# A nanobody against a helical face of a DUF4142 protein

An aspartate stood out on this site, a negative charge on a helix close to a leucine and an isoleucine, with a phenylalanine and a methionine on another helical stretch. The target was a DUF4142 domain-containing protein from Bacteroidota, possibly just one domain of it, and the binder was a nanobody. All structures and changes in binding described here were predicted, and none was measured.

Target sequence: MKKMFIATSVVALLAVACDKDDENKVNNTDRDFVKLASISNNAEMMAGQLATTKATSPLVKAFGSHMVLEHNLAQSDLKTRGSEAGIAVSDTVDAEHKALMTYLNSLSGYSFDTAYMNSQVKDHQKTINFFQMEISGGQHQRIKSYANEYLPHIQQHFTRADSIRKAL

Starting nanobody: DVQLQESGGGLVQAGGSLRLSCAASGSLSSFIIVGWWRQAPGKEREFVARILLGGIIILADSVKGRFTISIDSAENTLALQMNRLKPEDTAVYYCFAQAFREYWGQGTQVTVSS

The two are predicted to dock like this:
Amino acid sequence: MKKMFIATSVVALLAVACDKDDENKVNNTDRDFVKLASISNNAEMMAGQLATTKATSPLVKAFGSHMVLEHNLAQSDLKTRGSEAGIAVSDTVDAEHKALMTYLNSLSGYSFDTAYMNSQVKDHQKTINFFQMEISGGQHQRIKSYANEYLPHIQQHFTRADSIRKAL
Amino acid sequence: DVQLQESGGGLVQAGGSLRLSCAASGSLSSFIIVGWWRQAPGKEREFVARILLGGIIILADSVKGRFTISIDSAENTLALQMNRLKPEDTAVYYCFAQAFREYWGQGTQVTVSS
């Protein structure tokens, strides 16, 4: 009779269920990353918007416009994955970036361009670092995949920012 | 290579206070995470308090309302103010910093007697 086929199927299903539970867990690395990534996206959109109006160099204006677009898309995706992981995502920035915005607003001409591009190099290097921390130490698969998918874009932003900075 | 050095540990009566300090050879503001972890005998090392990039403070539930974490930028030190200490807080306390790599201090003993 066909009773042996049922036992084999049950064992296979149990193995799959165990793997899924580990993929859905959230650790402190995931929680810290979502918080830092959200702040970074919002800060880059604010500073990029300012560069589109205040920068003198066409390259700096274009870089600012690119930051607004790409970080807006990255933030929307982060909100979706944060919801899946049960991690709240807020559209806020930290005190350090608020102080930077005040400083940048006080500048004009190429002084703005230099200060903005210097800040972009510094901030994107820090962002590369905490993306790598999530890739290596995160647990939730949808949050880790966000870090993996966007890290190349963050690295391209860093390289482009550094190139523009040196040309100023 | 970053070096971390803890100080301020010792023996204290339950209900008392201690302040731990951690001196760093590199700028503490350059790290993504700085914080304090502890390990009691026979137990796994556990999270106590941390500061994320941008000054975001996170405390373990077991120490909320009793412990305070701060950075003194002028002295380049990380501090843990521990108030209303309990015997359960007895552990080796480790300073921690992370950017690309993790850095740990050698630890300082805190002993809370009943």

Numbering runs sequentially along each chain and follows no antibody scheme. The aspartate was target Asp32, which faced the binder's CDR2 loop, while CDR1 and CDR3 met target Met133. A script chose the mutations, each time starting from the best design so far.

## The contacts at Asp32 and Met133

The first mutant carried Arg50Tyr in CDR2. Binder Arg50 had formed a salt bridge with target Asp32 and rested against Asn28. Modeling suggested that the mutation greatly loosened binding relative to the starting design. The mutant could not be placed reliably on the target and was dropped. Tyrosine has no positive charge, so loss of the salt bridge was the likely cause.

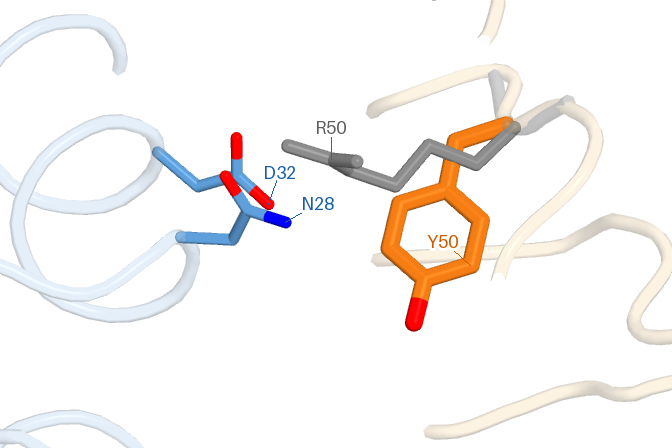
Arg50Tyr overlaid on the earlier pose near target Asn28 and Asp32, with the old side chain gray, the new one orange and target residues blue. Throughout, dashed lines are the polar contacts of just the one model drawn; a bond that most other predictions lack is treated as absent in the text.

Gln98Leu altered a CDR3 residue that lay against target Met133. With it introduced, predicted affinity fell steeply, and no dependable binding pose emerged. Leucine would ordinarily suit a methionine neighbor, so the contacts did not explain the loss. The glutamine's unbranched shape or polar amide may have helped support the loop.

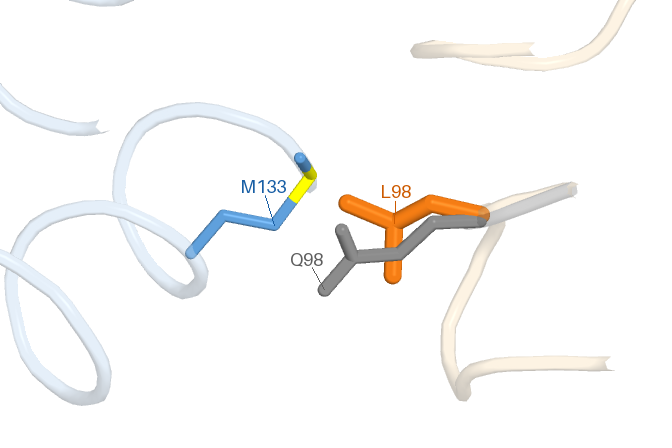
Gln98Leu overlaid on the earlier pose beside target Met133.

The next mutant combined Gln98Leu with Ile32Leu in CDR1. Binder Ile32 had touched target Lys126, Asn129, Phe130 and Met133, the last shared with binder Gln98. In the model, the pair appeared to impair binding severely and left the nanobody's position uncertain. Gln98Leu had done as much alone, so little could be learned about leucine at position 32. The starting design remained the best so far.

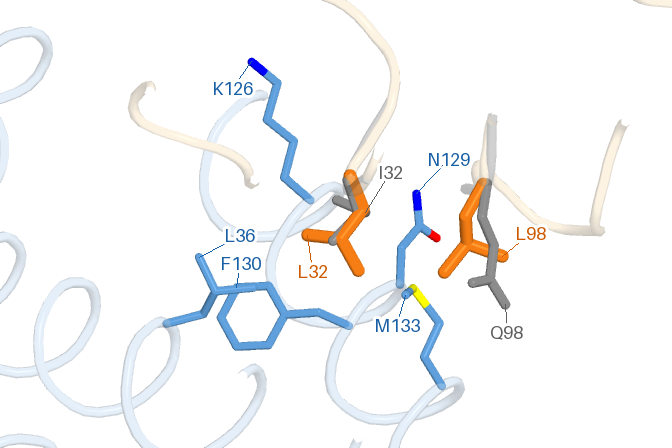
Ile32Leu and Gln98Leu overlaid on the earlier pose among target Leu36, Lys126, Asn129, Phe130 and Met133.

## CDR3 and the middle of CDR2

Phe100Val replaced a CDR3 ring that only grazed target Gln132. With valine there, affinity was predicted to rise, and this mutant became the best design so far. Val100 lightly touched target Asn129 and Gln132, while binder Ile56, over in CDR2, gained contact with target Ile39. Removing a bulky, little-used ring may have let the whole nanobody sit more snugly.

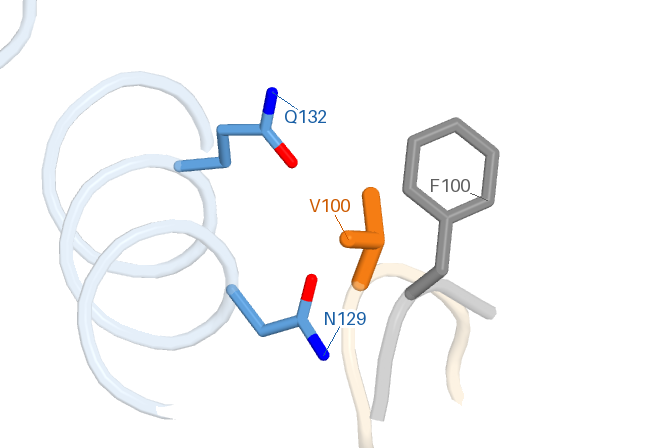
Phe100Val beside target Asn129 and Gln132.

Leu52Tyr changed a CDR2 residue nestled against target Asp32 and Leu36. The computed result was much looser binding than in the best design so far, with no trustworthy arrangement of the two proteins. Leucine offered a compact nonpolar partner for target Leu36, and a long ring ending in a hydroxyl probably fitted that space poorly. Leu52 stayed.

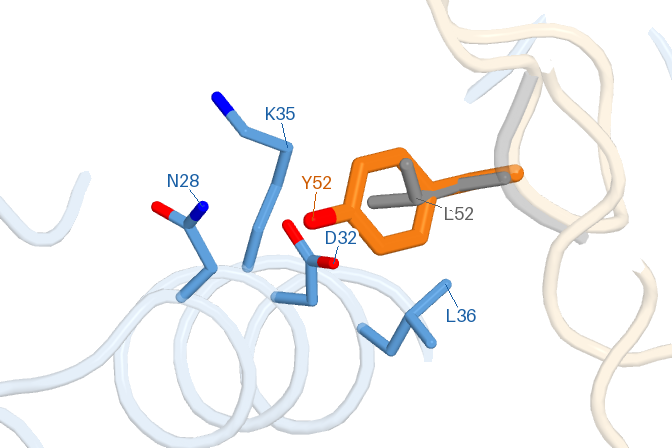
Leu52Tyr overlaid on the earlier pose near target Asn28, Asp32, Lys35 and Leu36.

Glu102Lys reversed the charge of a CDR3 residue that had no lasting contact with the target. With the lysine introduced, predicted affinity rose, and the mutation was carried forward alongside Val100. Lys102 also stayed clear of the target, so direct contacts could not account for the gain. A longer-range electrostatic effect or a change in the loop's conformation was possible.

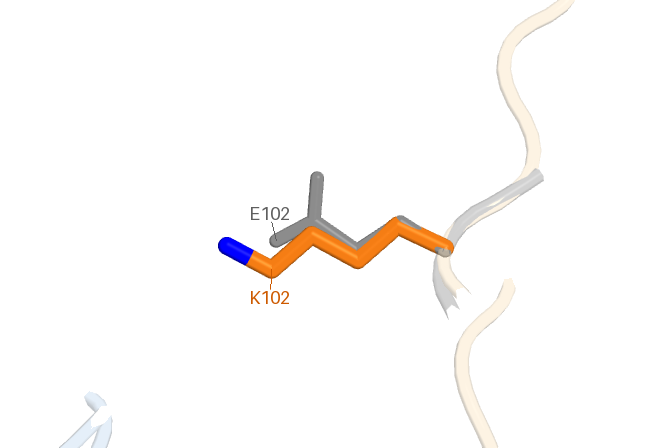
Glu102Lys, with no target residue close enough to draw.

Leu52Gln and Leu53Ile were made together in CDR2. Binder Leu52 had lain against target Asp32 and Leu36, and binder Leu53 against Lys126. The modeled pair appeared to weaken binding drastically, yielding no credible complex, and was discarded. Glutamine put a polar amide where leucine had met a nonpolar neighbor, and isoleucine moved a branch closer to the backbone. Either could have disturbed the fit.

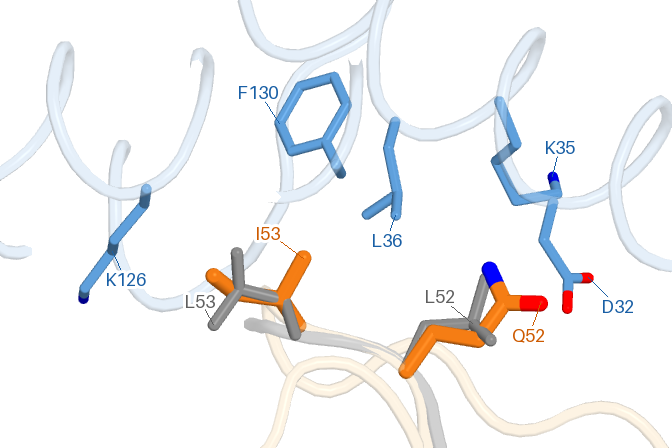
Leu52Gln and Leu53Ile overlaid on the earlier pose near target Asp32, Lys35, Leu36, Lys126 and Phe130.

## Loop margins and the flanks of CDR2

Phe31Met changed a CDR1 residue that did not consistently reach the target. Affinity was expected to hold about steady with this mutation, and it was not adopted. Methionine made no regular contact either, which suggested that the position had little direct role at the interface.

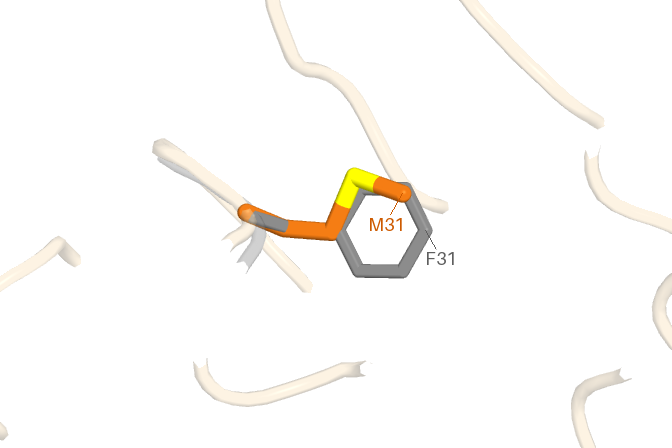
Phe31Met, with no target residue within drawing range.

Arg50Leu returned to the binder arginine that touched target Asn28 and formed the salt bridge with Asp32. Modeling indicated far looser binding than in the best design so far, and the mutant found no convincing place on the target. An aromatic and an aliphatic replacement had now fared alike, which pointed to the positive charge both lacked. Arg50 was retained.

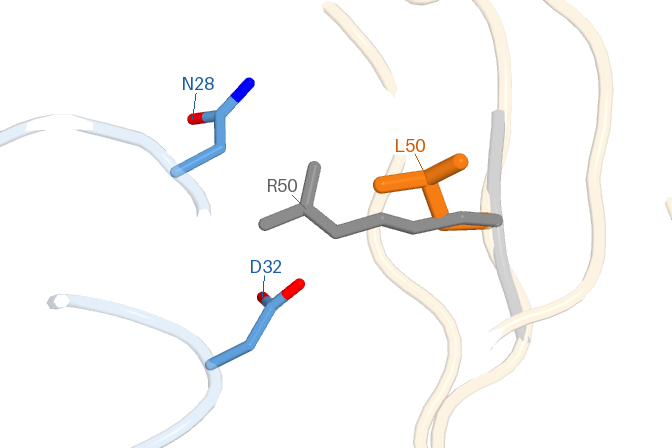
Arg50Leu overlaid on the earlier pose near target Asn28 and Asp32.

Ser29Leu and Ile33Val in CDR1 came together with Ala99Met in CDR3. Binder Ser29 had made no stable contact, Ile33 had leaned on target Met133, and Ala99 had just brushed that same methionine. With all three introduced, computed affinity rose, and the mutant became the best design so far. Leu29 remained off the interface, Val33 lightly touched target Asp32 and Met133, and Met99 grazed Asn129 and Met133. Binder Val100 also settled more firmly against target Gln132. Trimming one side chain and lengthening another may have improved the fit around Met133, but no single mutation could be credited.

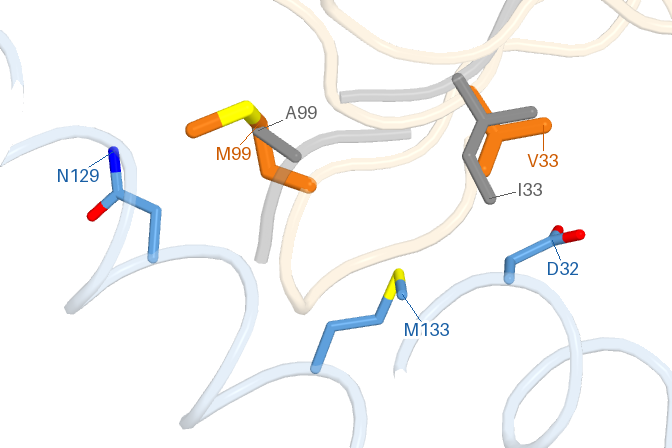
Ile33Val and Ala99Met near target Asp32, Asn129 and Met133.

Ile56Phe in CDR2 was paired with Met99Leu in CDR3. Binder Ile56 had rested on target Lys35, while Met99 had skimmed Asn129 and Met133. In the model, the combination appeared to impair binding heavily, leaving the pose unresolved, and neither mutation was kept. A rigid ring at position 56 might have crowded the target helix, although a penalty from the branched leucine at 99 could not be excluded.

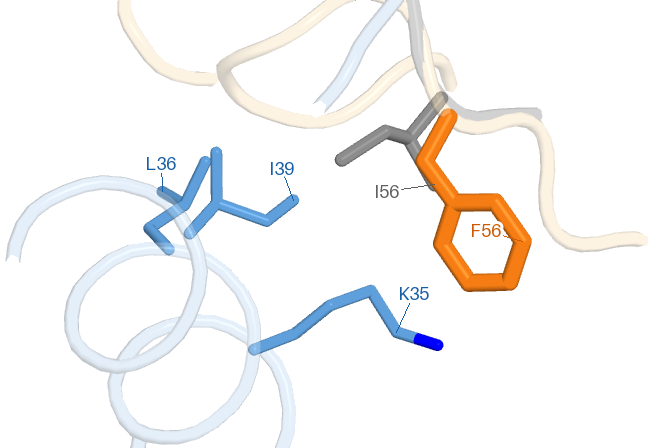
Ile56Phe overlaid on the earlier pose near target Lys35, Leu36 and Ile39.

Another mutant combined Phe31Met, Met99Phe and Arg101Lys. Of the original binder residues, only Met99 reached the target, lightly touching Asn129 and Met133. Affinity was predicted to stay roughly level, so the best design so far was unchanged. Phe99 lay against target Asn129 but no longer met Met133, and Met31 and Lys101 made no persistent contact. Position 99 seemed to have room for a ring, with no evident benefit in this combination.

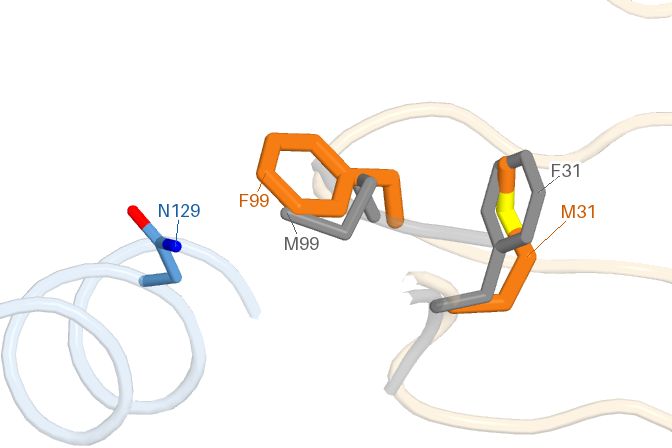
Met99Phe and Phe31Met, with target Asn129 drawn.

## CDR2 and CDR1 against the target helices

Leu52Tyr was next combined with Ile56Glu. Binder Leu52 had been in contact with target Asp32, and Ile56 with Lys35. The calculation suggested much weaker binding than in the best design so far and gave no reliable docked structure, so the pair was set aside. Glutamate could in principle have paired with target Lys35, but it did not rescue the tyrosine. Because Leu52Tyr had already been damaging alone, the effect of Ile56Glu itself remained unknown.

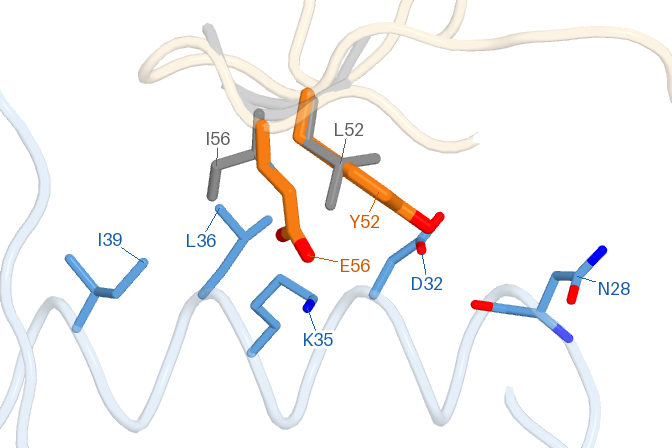
Leu52Tyr and Ile56Glu overlaid on the earlier pose near target Asn28, Asp32, Lys35, Leu36 and Ile39.

Leu52Arg put a positive charge in place of the binder leucine that touched target Asp32. With it introduced, predicted affinity fell sharply, and the nanobody's placement became uncertain. Binder Arg50 already paired with that aspartate, and another long, charged side chain may have had little room there. Tyrosine, glutamine and arginine were all longer and more polar than leucine, which suggested that the spot suited a compact hydrophobic residue. Leu52 was kept.

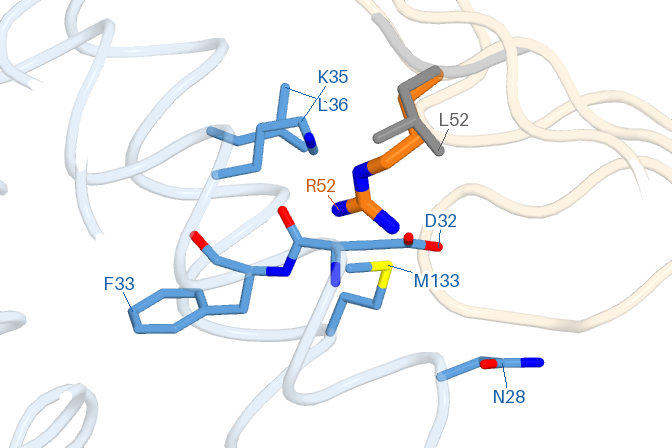
Leu52Arg overlaid on the earlier pose near target Asn28, Asp32, Phe33, Lys35, Leu36 and Met133.

Ile32Asn in CDR1 was made together with Arg101Lys in CDR3. Binder Ile32 had sat against target Asn129, Phe130 and Met133, whereas Arg101 had no regular partner on the target. The modeled pair appeared to enhance binding, and both mutations were kept. Binder Asn32 formed a hydrogen bond to the backbone of target Asn129 while preserving contact with Phe130 and Met133. Asparagine is close to isoleucine in size, so it could plausibly add a polar link without giving up the packing. That was the likelier source of the gain, since Lys101 stayed off the target, but neither mutation was tested alone.

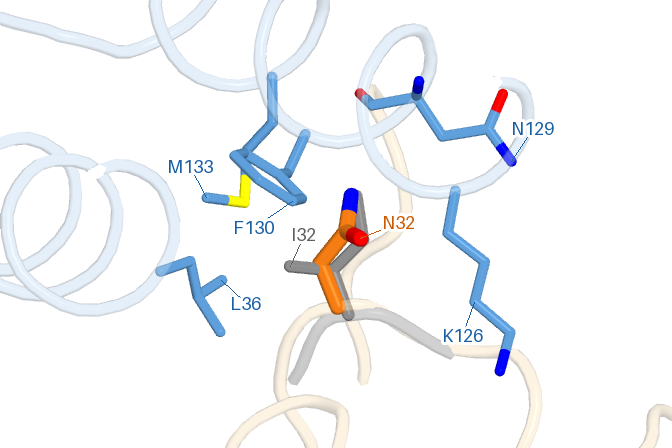
Ile32Asn among target Leu36, Lys126, Asn129, Phe130 and Met133.

## The whole interface

That mutant was the best design overall, with a confidently modeled interface and far better predicted binding than the start. It carried Ser29Leu, Ile32Asn, Ile33Val, Ala99Met, Phe100Val, Arg101Lys and Glu102Lys.

Final nanobody: DVQLQESGGGLVQAGGSLRLSCAASGSLLSFNVVGWWRQAPGKEREFVARILLGGIIILADSVKGRFTISIDSAENTLALQMNRLKPEDTAVYYCFAQMVKKYWGQGTQVTVSS

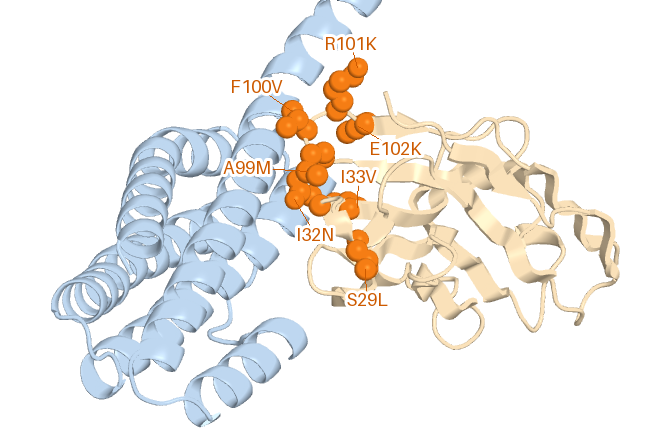
The whole final complex, with the target pale blue, the binder pale orange and side chains that differ from the start as orange spheres.

On the Asp32 side of the target, the predictions favored keeping CDR2 as it was. Binder Arg50 supplied the positive charge for that aspartate, and Leu52 provided a compact nonpolar side chain against target Asp32, Lys35 and Leu36. Binder Leu53 met target Lys126 and Phe130, and Ile56 met Lys35 and Ile39, although these two aliphatic residues were only ever changed alongside others.

On the Met133 side, the favored design had a small polar asparagine at binder position 32, bonded to the backbone of target Asn129, and Gln98 against Met133. Binder Met99 lay on target Asn129, and the small Val100 on Gln132. Lysine was preferred to glutamate at binder position 102, for reasons the contacts did not reveal.

The predictions argued against uncharged replacements for binder Arg50, longer or more polar side chains at 52, leucine at 98 and a bulky phenylalanine at 100.